Mutations in a minibinder for a Streptomyces transcriptional activator domain

The target, a Streptomyces protein containing a bacterial transcriptional activator domain: MPTGPLLDTEILGIEEGRARALELRVEADLRLGRHADLIGELRMLVARHPLHESFHAQLMIALCRSGHNWRALEVYQQLRATLVGELGVEPSGRIQRLHQEVLNGDQGRLSDSSPEPELLLRAG

The starting design, a helical minibinder of 94 residues: MSRREEILEFLEELEDFLEEAADAVEEAERRGDGRAERFLEDILVFAFRIEFALRKLLDDDDDDDDDNEEEIFEKVVERASRLKAIFEAYIERR

Predicted complex (target, then binder):
Amino acid sequence: MPTGPLLDTEILGIEEGRARALELRVEADLRLGRHADLIGELRMLVARHPLHESFHAQLMIALCRSGHNWRALEVYQQLRATLVGELGVEPSGRIQRLHQEVLNGDQGRLSDSSPEPELLLRAG
Amino acid sequence: MSRREEILEFLEELEDFLEEAADAVEEAERRGDGRAERFLEDILVFAFRIEFALRKLLDDDDDDDDDNEEEIFEKVVERASRLKAIFEAYIERR
Repeated sequence: MPTGPLLDTEILGIEEGRARALELRVEADLRLGRHADLIGELRMLVARHPLHESFHAQLMIALCRSGHNWRALEVYQQLRATLVGELGVEPSGRIQRLHQEVLNGDQGRLSDSSPEPELLLRAG
Repeated sequence: MSRREEILEFLEELEDFLEEAADAVEEAERRGDGRAERFLEDILVFAFRIEFALRKLLDDDDDDDDDNEEEIFEKVVERASRLKAIFEAYIERR
């Protein structure tokens, strides 16, 4: 067995490949409408990988499709806090766009079904 | 105090509010009170929208249109005050 820096590089490559494979499987399941079944697995994945933006984005999508928009916003806030606190960086543009979509989609839902439009006063 | 410092202090207060509102949602879920749960979820989503607006104001650092940014900040603060009052009325009535 080779040892030293080349082996460490090969091990890192294998670990990155496994994470990518998981991302692809989750993405396929989301496209198949299996979002409710994924939430438990995705919560475990983000707990194990607190800086992994793709798993967080997938969890946010699964939560939104299950009608849990405020929990998706909570997931984003936690990811941002972790990225800023540990790495000093903001979330990527991709997940920032997802964040905005969640904010906007929930507003449309409130307009359609809420008996409380006056509670949500938007007129300036 | 600078505008940036005011925004940052408000963000800290908003984060405390978000935590209280999330706890209230979870309590409503445990009670099985679906109307309270939905009402509180609406409050939470609007509080997250306020947070987003405040962070946008922080990120536009080299835009020297102080009149426009001050007007936006005042509207955001007004909305936050109304939201807080609505939440506090719920807590007192509960």

The site lay mainly on target helices, where the nonpolar W70, L73 and L103 sat among the polar R71, E74, Q77, R80 and Q100. The binder met this surface chiefly with its second helix, while its first helix reached target W70 and R71. All structures and changes in binding described here were computed, not measured. Each mutant was made from, and compared with, the best design up to that point, called the incumbent.

1. After L18E, the predicted affinity for the target was lower. Binder L18, in the first helix, had only grazed target Q77, and the mutant could not be placed reliably on the target. So marginal a contact did little to explain the loss.

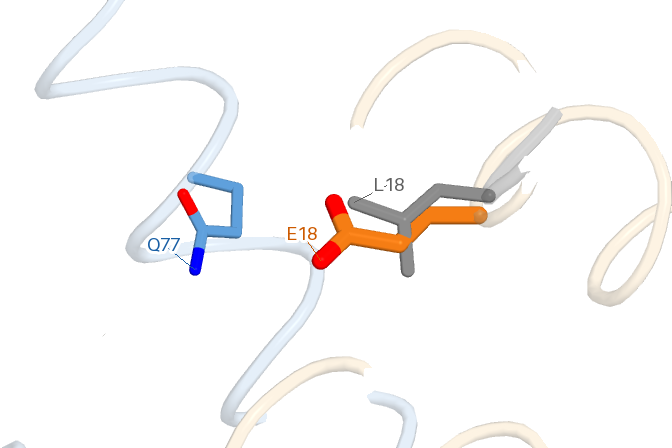
L18E beside target Q77, with the old side chain in gray, the new one in orange and the target residue in blue. Only one of the repeated predictions is pictured each time, with dashes for its possible hydrogen bonds; the description keeps to bonds found in a majority of the models.

2. F48M+F52H was worth a look, because it severely impaired predicted binding. From the binder's second helix, F48 had rested against target L73, E74 and Q77, and F52 against target Q100 and L103. No dependable complex emerged for the mutant. Loss of broad nonpolar contact was a plausible cause, although neither mutation could be singled out.

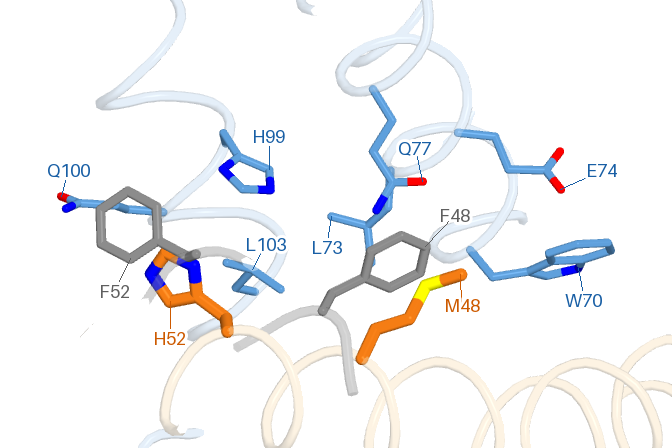
F48M+F52H with target W70, L73, E74, Q77, H99, Q100 and L103.

3. The modelled grip of the F52M mutant on the target loosened greatly. Without the ring that had covered target Q100 and L103, the binder's position became uncertain. Methionine is also nonpolar, which suggested that hydrophobicity alone was not enough here.

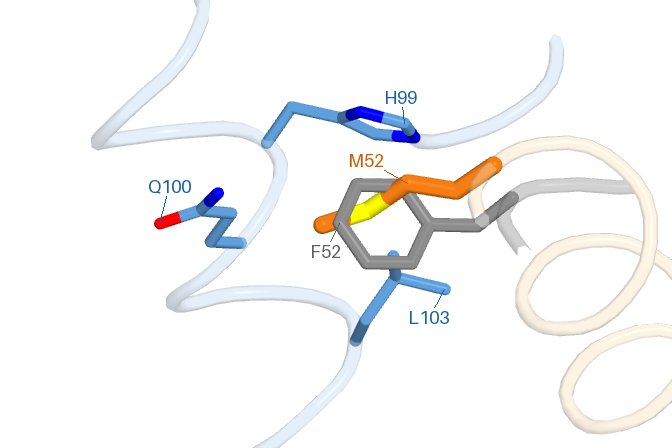
F52M beside target H99, Q100 and L103.

4. After D42V, the computed affinity was about the same. The second-helix aspartate had only skimmed target L120, whereas valine settled against it, and binder F46 gained contact with target L121. The added nonpolar contact brought no evident benefit, and the mutation was not kept.

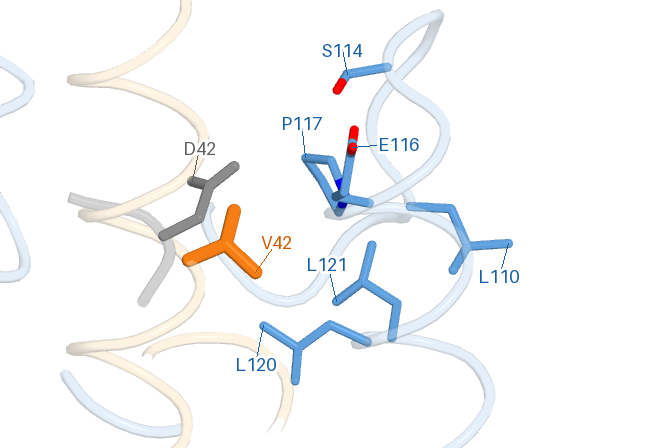
D42V among target L110, P117, L120 and L121.

5. E29F merited attention, because it sharply weakened predicted binding. Binder E29, in the first helix, had formed a salt bridge with target R71, and the mutant had no well-defined placement. Phenylalanine cannot supply a negative charge, so the missing ion pair was the likely cause.

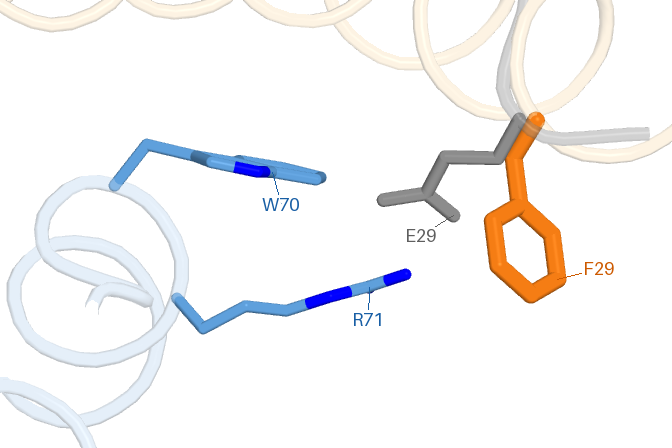
E29F beside target W70 and R71.

6. The predicted grip of the E51R mutant loosened. Binder E51, in the second helix, had made a hydrogen bond to target Q77, but with arginine no bound arrangement could be trusted. A further positive charge may have been unwelcome where binder R55 already lay close to target R80.

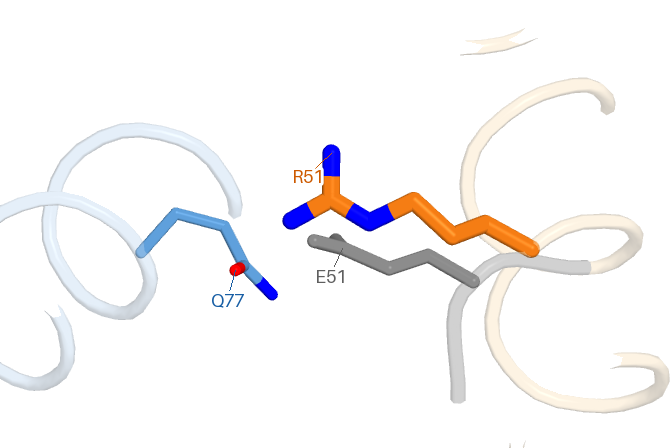
E51R beside target Q77.

7. After E26W+V45N, the predicted affinity was far lower. Binder E26, in the first helix, had hardly reached target R71, while V45, in the second, had nestled against target W70, L73 and D106. The mutant's placement was uncertain. A polar amide would suit that largely nonpolar patch poorly, but the bulky new tryptophan could also have contributed.

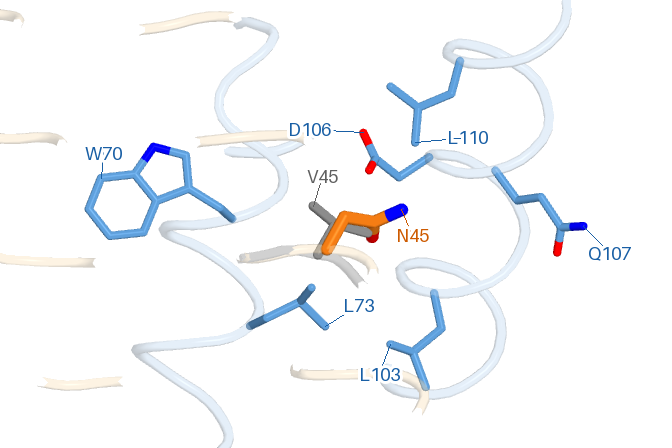
V45N, superimposed on the earlier design's pose, with target W70, L73, L103 and D106.

8. E29S+F52V deserved notice, because it greatly impaired modelled binding. It removed both the charge that had paired with target R71 and the ring that had lain on target Q100 and L103, leaving no reliable complex. This agreed with the single mutants at both positions, without showing which change mattered more.

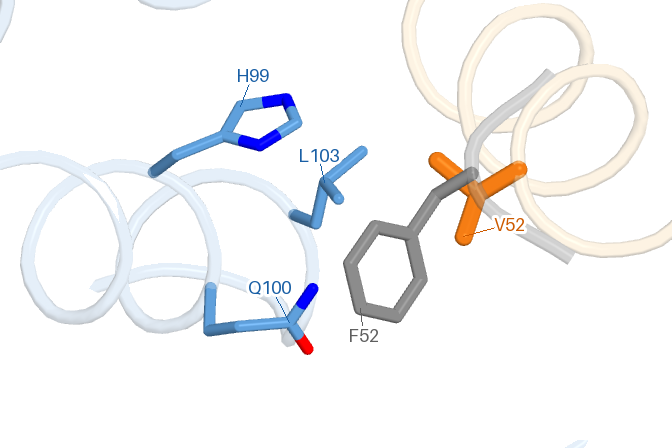
F52V beside target H99, Q100 and L103.

9. The computed grip of the R49I mutant neither tightened nor loosened appreciably. Binder R49, in the second helix, had touched target L103 and Q107 and hydrogen-bonded to the L103 backbone. Isoleucine instead met target A28 and L32, with the binder docked differently, so the tie said little about isoleucine at the original site. The starting design remained the incumbent.

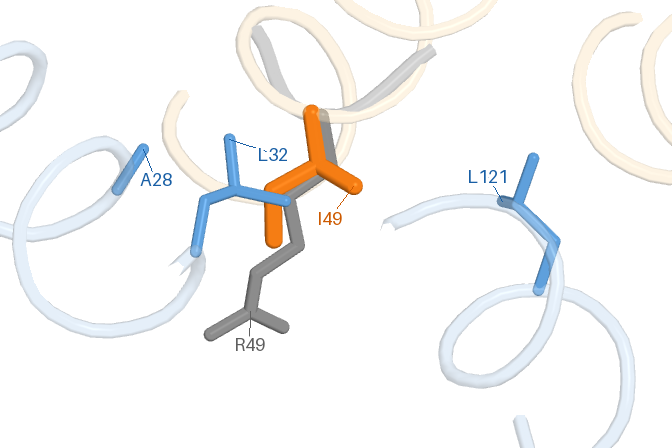
R49I, with the old binder superimposed on the new pose, near target A28, L32 and L121.

10. After A80L, the predicted affinity was higher, and the mutant became the incumbent. Neither alanine nor leucine at this position in the binder's third helix touched the target consistently, so the contacts did not explain the gain. Better packing within the binder was one possibility.

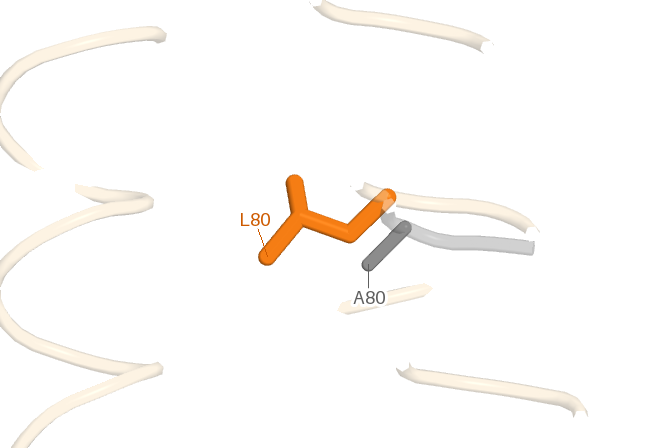
A80L, with no target residue near enough to be drawn.

11. A22K was worth a look, because it improved predicted binding. Alanine in the binder's first helix had rested on target W70. Lysine kept that contact and added a salt bridge to target E74 as the binder shifted. Its hydrocarbon stem and charged tip apparently suited an aromatic ring next to an acid, and the mutation was carried forward.

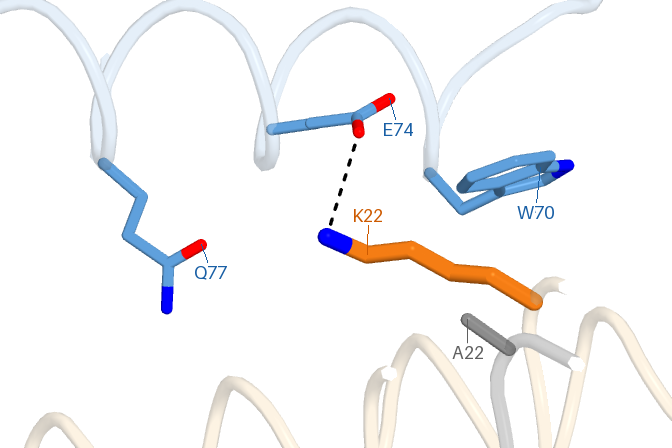
A22K with target W70, E74 and Q77.

12. The modelled grip of the E51N mutant was essentially unchanged. In the shifted incumbent, binder E51 only brushed target Q77, and asparagine did likewise. The negative charge therefore seemed dispensable, but the mutation was not retained.

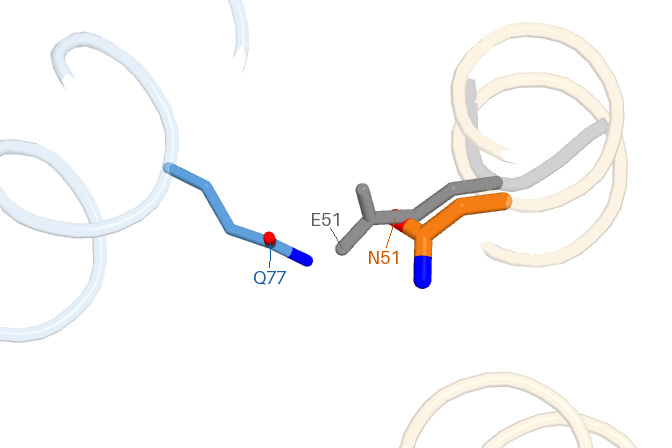
E51N beside target Q77.

13. After E51L+F52N, the computed affinity was higher, and both mutations entered the incumbent. Binder L51 lay against target Q77, which glutamate had scarcely reached, while N52 kept contact with target L103 but gave up Q100. The binder shifted, and its R55 gained a hydrogen bond to target Q77. Closer engagement of that glutamine may have helped, although neither mutation was tested alone. In this setting, position 52 did not require an aromatic ring.

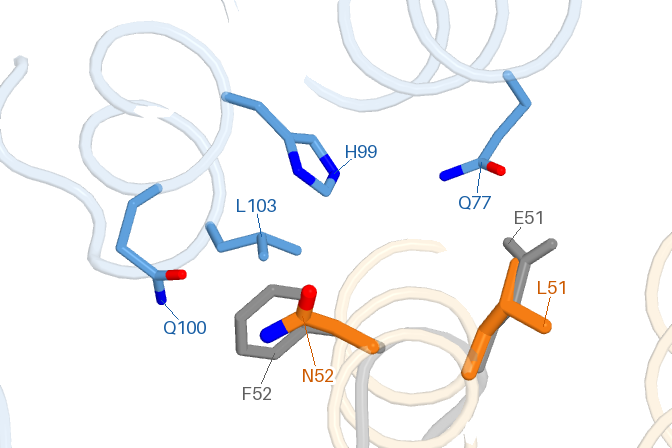
E51L+F52N with target Q77, H99, Q100 and L103.

14. R49K+R55Q merited attention, because it strengthened predicted binding. In the second helix, K49 leaned on target L103 without arginine's hydrogen bond to the backbone. Binder Q55 preserved the hydrogen bond to target Q77 and the contact with target R80, but no longer set a positive charge against that arginine. The pose shifted, and binder D59 gained a salt bridge to target R80. Exchanging repulsion for attraction was a reasonable explanation, though the credit belonged to the pair, and both were kept.

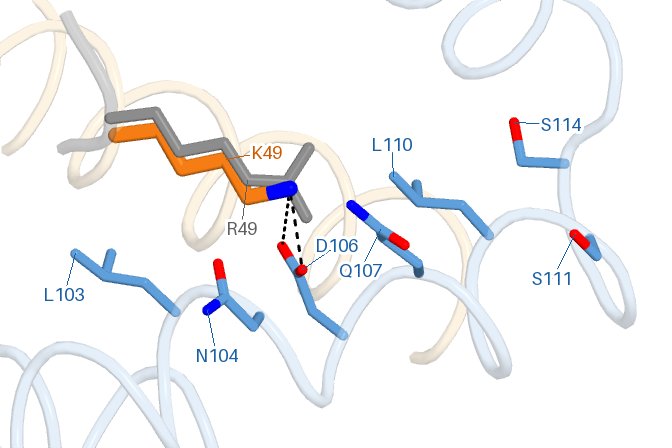
R49K among target L103, N104, D106, Q107 and L110.

15. The predicted grip of the E41Q+R79A mutant stayed much the same. Despite a shift in pose, glutamine in the second helix lay against target W70 as glutamate had, suggesting that this contact needed no charge. Binder position 79, in the third helix, made no persistent target contact with either side chain. The incumbent stood.

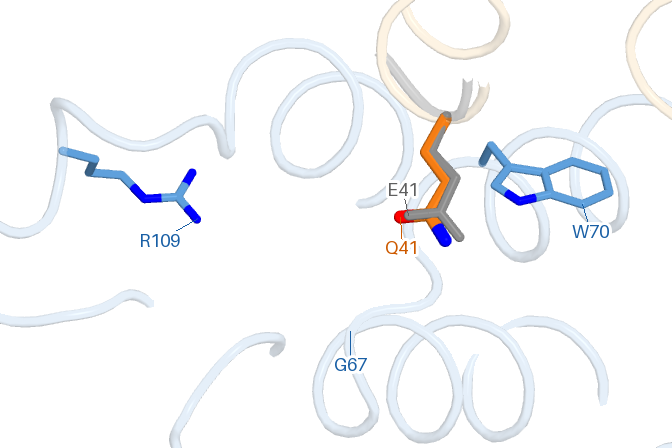
E41Q with target G67, W70 and R109.

16. After K49E, the predicted affinity was far lower, and lysine was retained. Glutamate still touched target L103, but the binder moved and its D59 lost the salt bridge to target R80. Repulsion from nearby target D106 may have caused the displacement.

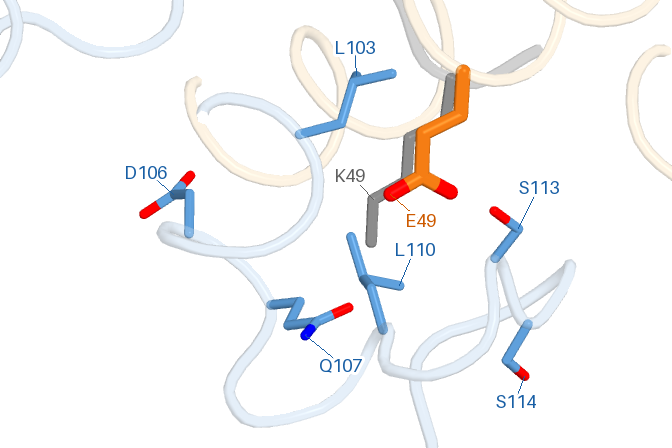
K49E among target L103, D106, Q107 and L110.

The best design overall was mutant 14, which carried A22K+R49K+E51L+F52N+R55Q+A80L. Its interface was modelled with confidence, and it was predicted to bind far better than the starting design.

Its sequence: MSRREEILEFLEELEDFLEEAKDAVEEAERRGDGRAERFLEDILVFAFKILNALQKLLDDDDDDDDDNEEEIFEKVVERLSRLKAIFEAYIERR

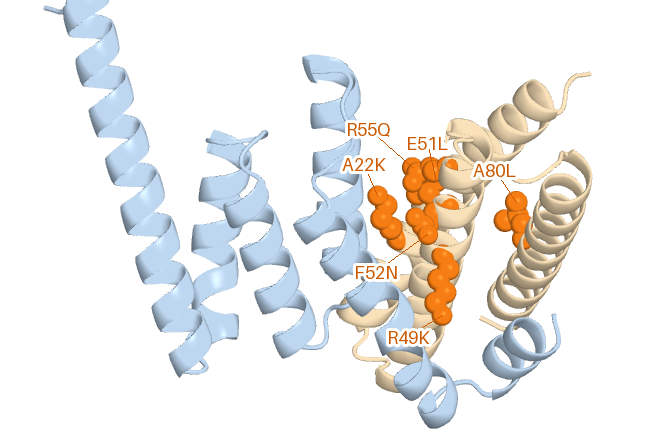
The whole final complex, with the target in pale blue, the binder in pale orange and the side chains that differ from the start as orange spheres.

The predictions favored a binder with a nonpolar center, in which V25, L44, V45 and F48 covered target W70, and the latter two also target L73. Complementary charges surrounded it: binder K22 opposite target E74, E29 opposite R71, and D59 opposite R80. Binder D42 also paired with target R109, although valine had been tolerated there earlier. Along the second helix, the models preferred leucine at 51 together with asparagine at 52, facing target Q77 and L103, and lysine at 49 together with a neutral, hydrogen-bonding glutamine at 55. Leucine at binder position 80 was favored without steady target contact.

The predictions argued against removing the binder's acid at 29, placing glutamate at 18 or 49, or putting arginine at 51 or methionine at 52. Mutants that replaced V45 or F48 also fared badly, so both appeared worth preserving, though each had been changed only alongside another residue.